# Substitutions in a minibinder designed against thioredoxin

Target, thioredoxin: MTEAIEHVYDVLGSKIENEVEAGKRYFLKLEKNNCGQCLMLGMAIAEYVEDEKSIKVISANIDDPAFTGPTGNRDLFDAVLADDIRAFPTLLLMEGETVLSRHTGVLTEDDLHDIAKGDS

Starting binder: MSEEEILRILKELWKKVLAGDENAEEELEEVRRLFKANGAPEFYLMAIPRMQRIYRKRMRRRQ

All structures and outcomes described here are computational predictions, and none is an experimental measurement.

Step 1. Leu7Trp + Arg50Pro in the starting binder is predicted to be very harmful. In the parent, Leu7 of helix 1 rests against target Asn34 and Cys35, while Arg50 of helix 3 lies over target Met43 and Ala44 and forms a salt bridge with Glu47. The variant cannot be placed reliably on the target. Proline removes the charge and probably disrupts the helix, and tryptophan may crowd the target loop, but their effects are not separated. The starting design remains the parent.

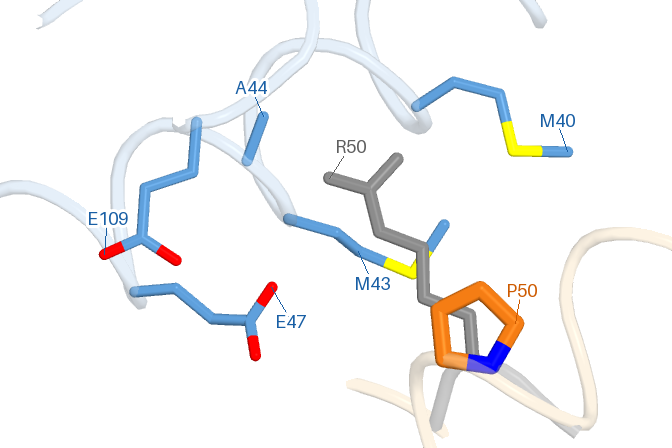
Arg50Pro near target Met43, Ala44 and Glu47, with the variant overlaid on the parent's pose and the old side chain in gray, the new one in orange and target residues in blue. Dashes in these pictures mark polar contacts in a single prediction; the description keeps to bonds found in a majority of the models.

Step 2. With Leu10Tyr + Leu18Asn, predicted affinity falls sharply. Both leucines belong to helix 1, where Leu10 sits against target Leu39 and Leu18 only grazes target Ala46. No dependable binding mode emerges after the change. A bulkier ring at position 10 or a polar amide at position 18 could disturb this nonpolar face, and both substitutions are discarded.

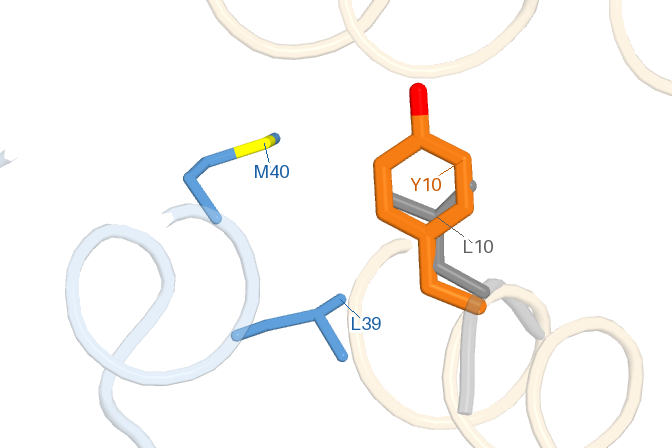
Leu10Tyr beside target Leu39 and Met40.

Step 3. Glu4Tyr + Leu10Ile underperforms the parent in silico. Binder position 4 brushes target Asn34 with either side chain. Ile10 only skims target Leu39 and Met43, whereas leucine fits against Leu39, and binder Trp14 also loses its contact with Leu39. Isoleucine branches closer to the backbone and may fill this spot less well, although a cost from Tyr4 is not excluded. The parent is kept.

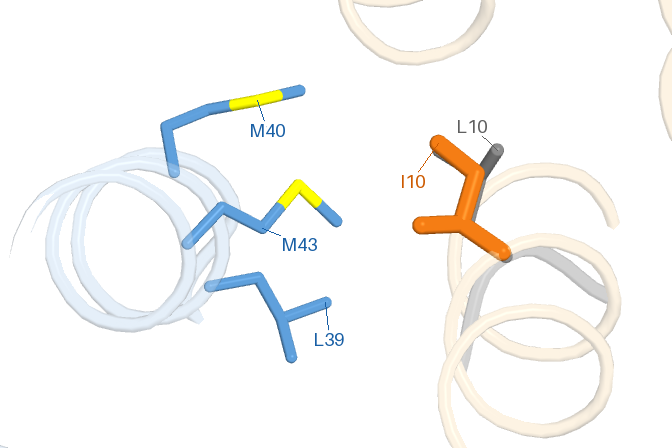
Leu10Ile with target Leu39, Met40 and Met43.

Step 4. Leu10Asn + Arg58Asn is predicted to weaken binding greatly. The parent's Leu10 makes a hydrophobic contact with target Leu39, and its Arg58, on helix 3, pairs with target Glu50. The variant has no well-defined position on the target. A short, neutral amide is presumably a poor replacement in either interaction, and neither substitution is retained.

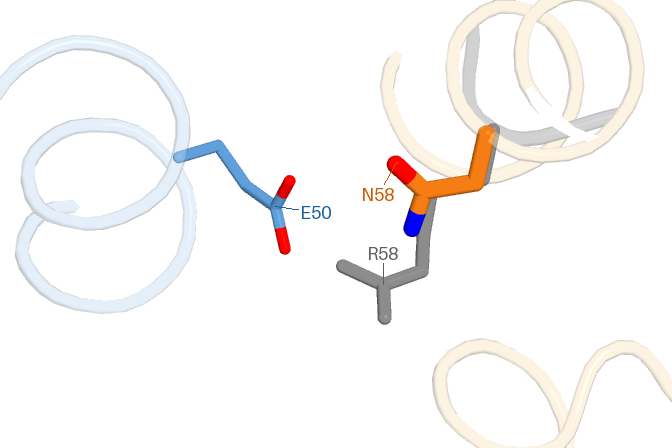
Arg58Asn near target Glu50, with the variant superimposed on the parent's pose.

Step 5. Predicted affinity falls steeply for Phe43Lys + Arg50Trp. In the parent, Phe43 of helix 3 covers target Gly36, Gln37 and Met40, and Arg50 contacts target Met43, Ala44 and Glu47. No trustworthy complex is obtained for the variant. Placing a charge beside target Met40, removing the partner of target Glu47, or both could be responsible. The parent is unchanged.

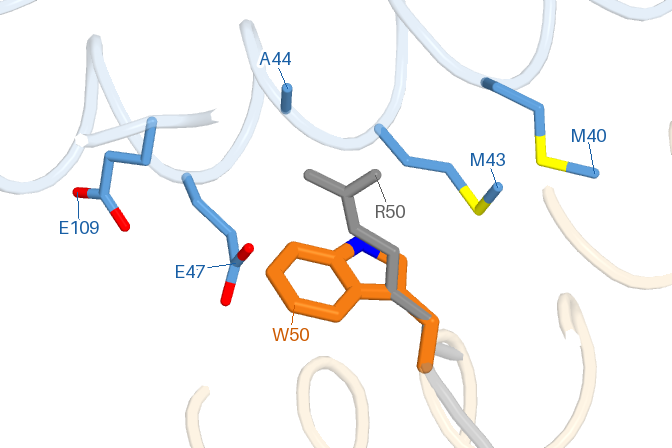
Arg50Trp near target Met40, Met43, Ala44 and Glu47, with the variant overlaid on the parent's pose.

Step 6. Ala47Met + Lys57Arg is predicted to strengthen binding. On helix 3, Ala47 reaches only target Met40, whereas Met47 extends across target Gly36, Leu39, Met40 and Met43. Further along that helix, the salt bridge from Lys57 to target Asp51 gives way to glancing contacts between Arg57 and target Glu47 and Glu50. The flexible, nonpolar methionine plausibly fills space that alanine leaves empty, though neither substitution is tested alone. Both are carried forward in the new parent.

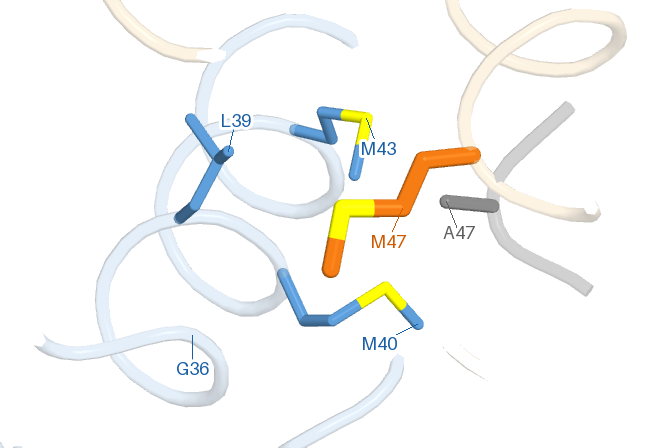
Ala47Met with target Gly36, Leu39, Met40 and Met43.

Step 7. Lys11Thr + Met51Leu is predicted to be harmful. Met51 of helix 3 touches target Leu39 and Met43, but Leu51 keeps only Met43. On helix 1, Lys11 lightly contacts target Asn33 and Leu39, and Thr11 only the latter. New contacts from binder Trp14, Arg50 and Ile54 to target Gly42, Glu47 and Ala46, respectively, apparently do not compensate. The shorter reach of either new side chain may be the cause, and the pair is dropped.

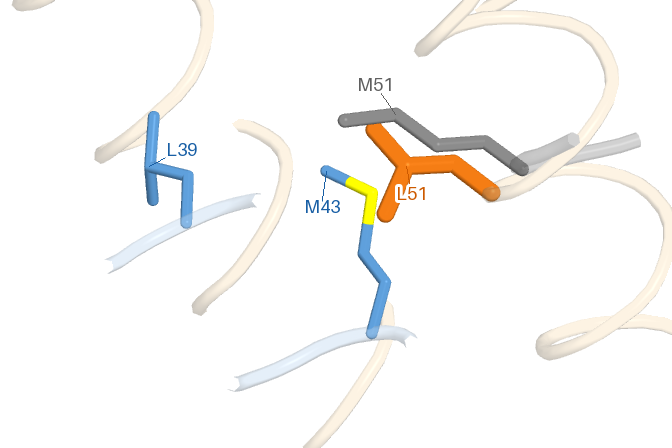
Met51Leu beside target Leu39 and Met43.

Step 8. Leu18Val is predicted to be harmless but brings no gain. Neither side chain at this helix 1 position touches the target consistently, which probably explains the tolerance. Elsewhere, binder Arg50 loses contact with target Ala44, and binder Arg61 no longer lies near the like charge of target Lys53. The parent keeps Leu18.

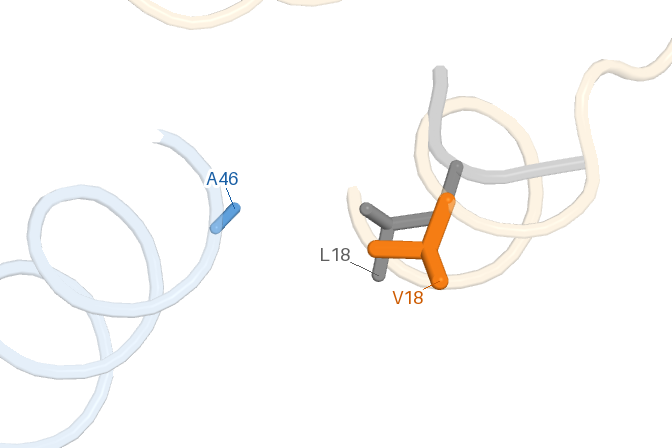
Leu18Val near target Ala46.

Step 9. For Leu10Tyr + Arg50Leu, predicted affinity falls. Tyr10 preserves the contact with target Leu39, so the ring can be accommodated in this background. Leu50, however, cannot form the salt bridge with target Glu47 and only grazes target Met40 and Met43. Losing arginine's interactions is a likely cost, despite added contacts from binder Leu7 to target Cys35 and Gly36 and from binder Tyr44 to Gly36. The variant is set aside.

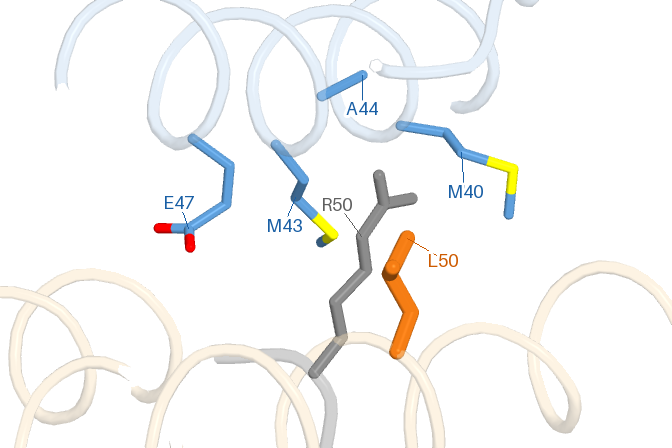
Arg50Leu with target Met40, Met43, Ala44 and Glu47.

Step 10. Ala40Val leaves predicted affinity essentially unchanged. This binder loop position makes no lasting contact with the target as alanine or valine, so the extra nonpolar bulk presumably has nothing there to engage. Ala40 is retained.

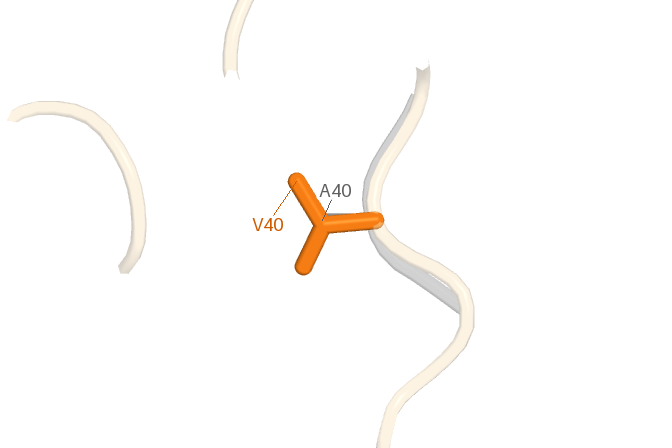
Ala40Val, with no target residue near enough to be shown.

Step 11. Trp14Phe outperforms the parent in silico. Trp14 of helix 1 lies against target Leu39, Met43 and Ala46, while Phe14 settles over target Gly42, Met43 and Ala46. Binder Leu7 gains contact with target Cys35 and binder Ile54 with target Ala46, although binder Arg50 loses target Ala44. The smaller ring may fit the shallow surface at the glycine more closely and let its neighbors approach. This variant becomes the parent.

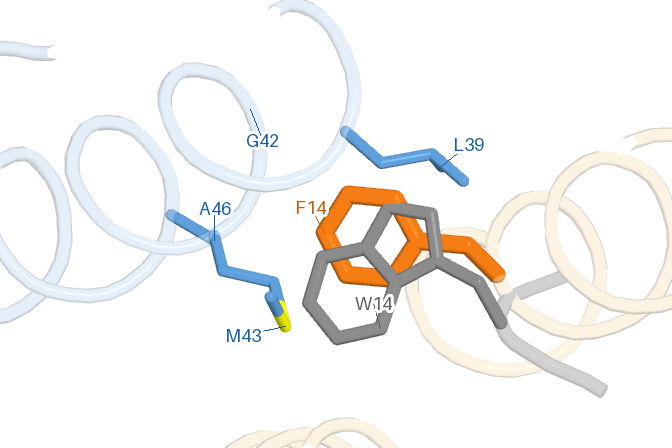
Trp14Phe with target Leu39, Gly42, Met43 and Ala46.

Step 12. Arg50Asn is predicted to weaken binding. Arg50 rests on target Met43 and pairs with target Glu47, whereas Asn50 only brushes target Met40 and Met43. Binder Arg53 takes up a salt bridge with Glu47 and binder Met51 gains target Leu39, while binder Arg57 loses its packing against target Glu50. This single substitution suggests that position 50 benefits from a long, positively charged side chain, which a neighboring arginine cannot fully replace. Arg50 stays.

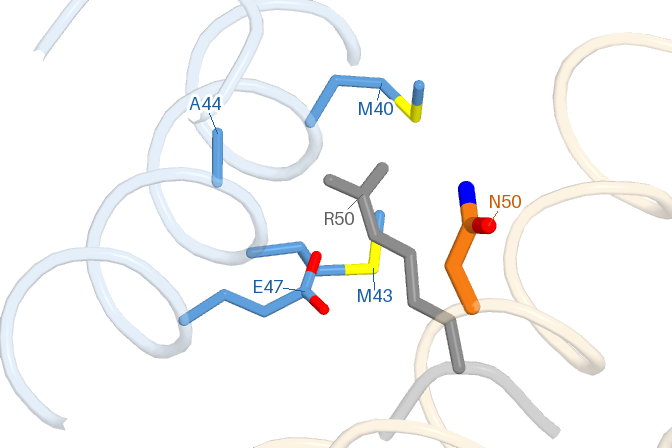
Arg50Asn with target Met40, Met43, Ala44 and Glu47.

Step 13. Glu4Trp + Phe43Met performs about as well as the parent in silico. Binder Glu4 now sits against target Asn34, which Trp4 scarcely reaches. Binder Phe43 contacts target Met40, but the methionine replacing it finds no regular partner. Both contacts appear dispensable, and neither substitution is adopted.

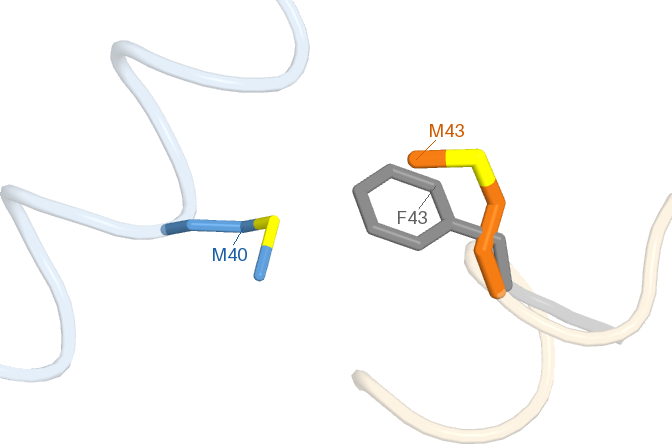
Phe43Met near target Met40.

Step 14. Phe14Ile + Met47Gln is predicted to be strongly harmful. The binder shifts on the target, with Ile14 meeting target Leu39, Met40 and Met43 instead of Gly42, Met43 and Ala46. Gln47 keeps target Met40 but loses Leu39 and Met43. Binder Arg50 parts from target Met43 and Glu47, and binder Leu7 from target Cys35, while binder Lys11, Leu18 and Phe43 pick up target Leu39, Ala46 and Val106, respectively. Removing the flat ring and adding a polar amide probably unsettle the hydrophobic center, in unknown proportions. The parent is kept.

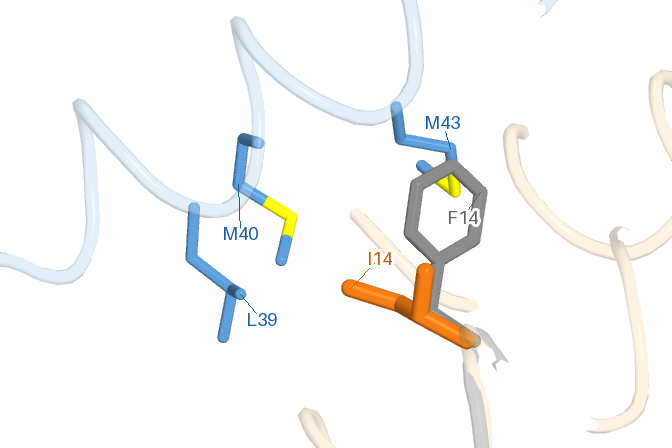
Phe14Ile with target Leu39, Met40 and Met43, with the parent binder overlaid on the new pose.

Step 15. Phe43Leu is predicted to be harmless, with no clear benefit. Leu43 lacks the ring's contact with target Met40, and binder Arg61 comes to rest against target Lys53. As in step 13, the aromatic group seems to contribute little in this background, perhaps because binder Met47 also covers Met40. The parent retains Phe43.

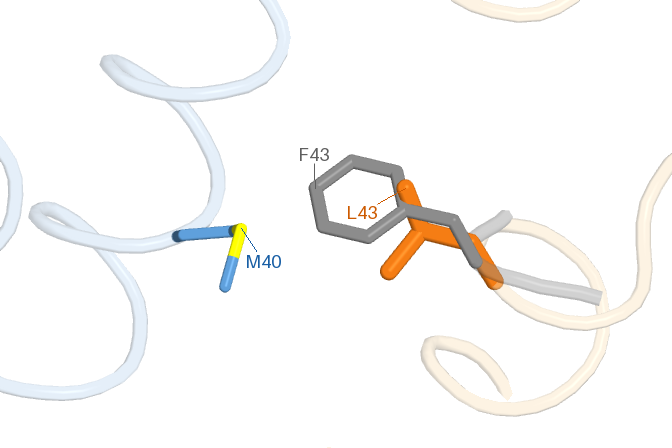
Phe43Leu near target Met40.

Step 16. With Lys15Asp + Arg58Met, predicted affinity holds about level. Position 15 of binder helix 1 has no persistent target contact in either form. Met58 gives up the salt bridge with target Glu50 and only skims that residue, while binder Lys11 gains target Leu39 and binder Leu7 loses target Cys35. The bridge may be expendable because binder Arg61 also pairs with Glu50, which hints that Leu10Asn is the costlier change in step 4. The pair is not carried forward.

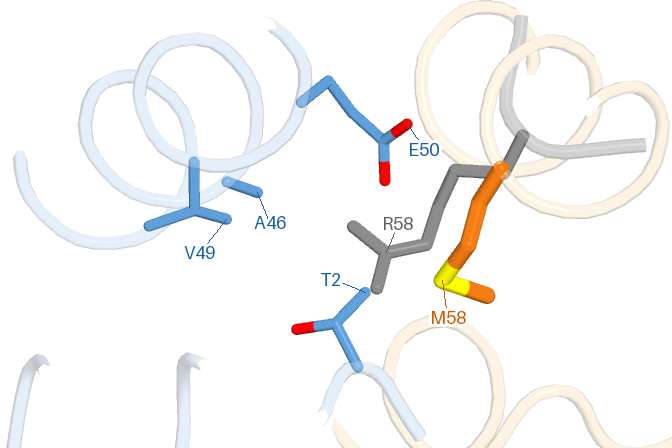
Arg58Met with target Ala46, Val49 and Glu50.

Step 17. Met51Asp underperforms by a wide margin in silico. The parent's Met51 lies against target Met43, and with aspartate no reliable bound arrangement is found. Burying a short, charged side chain on this nonpolar patch would probably strip it of water without supplying a partner. Met51 is retained.

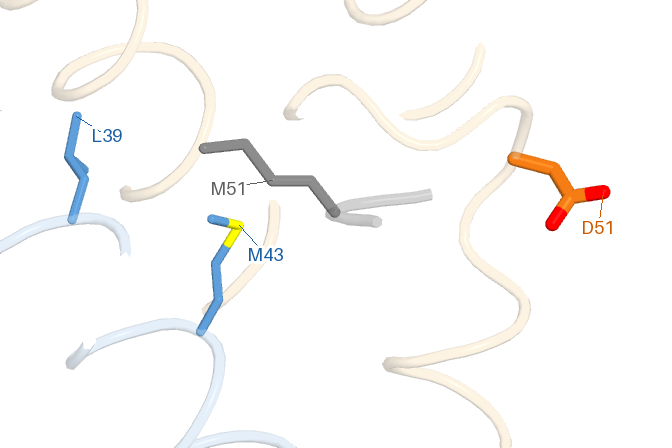
Met51Asp near target Leu39 and Met43, with the variant superimposed on the parent's pose.

The best design overall is the parent established in step 11. It carries Trp14Phe + Ala47Met + Lys57Arg, far outperforms the starting binder in silico, and has a confidently predicted interface.

Final binder: MSEEEILRILKELFKKVLAGDENAEEELEEVRRLFKANGAPEFYLMMIPRMQRIYRRRMRRRQ

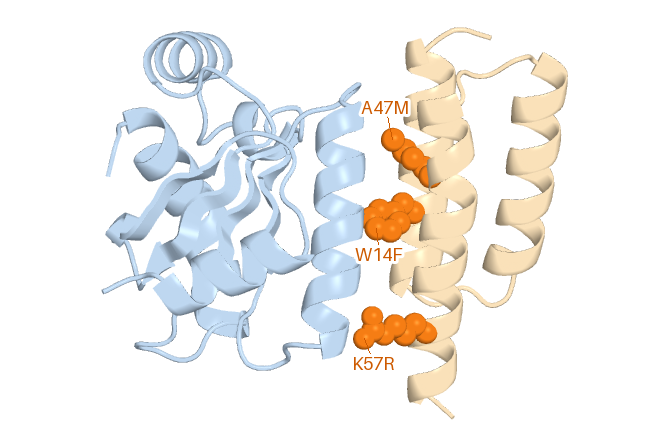
The final complex, with the target in pale blue, the binder in pale orange and the side chains introduced by Trp14Phe + Ala47Met + Lys57Arg as orange spheres.

The predictions favor a binder that closely covers the nonpolar helical face formed by target Leu39, Met40, Gly42, Met43 and Ala46. On binder helix 1, this means phenylalanine rather than tryptophan at position 14 and leucine at position 10, with Leu7 meeting the target loop at Asn34 and Cys35. On helix 3, it means long, flexible methionines at positions 47 and 51, alongside Ile54. The preferences at positions 7, 10 and 47, and for methionine over leucine at 51, rest on paired substitutions and are less certain.

Beside this patch, the predictions favor positive charge facing target Glu47, Glu50 and Asp51. Binder Arg50 has the clearest support, combining contact with target Met43 and a salt bridge to Glu47. In the final model, binder Arg57 pairs with Asp51, and Arg58 and Arg61 with Glu50, though Arg58 appears replaceable. Binder positions 4, 15, 18, 40 and 43 also tolerate at least some change. The predictions argue against shortening and neutralizing Arg50 or placing a negative charge at position 51, and, more tentatively, against polar amides at positions 10 and 47, isoleucine at position 14, and proline within helix 3.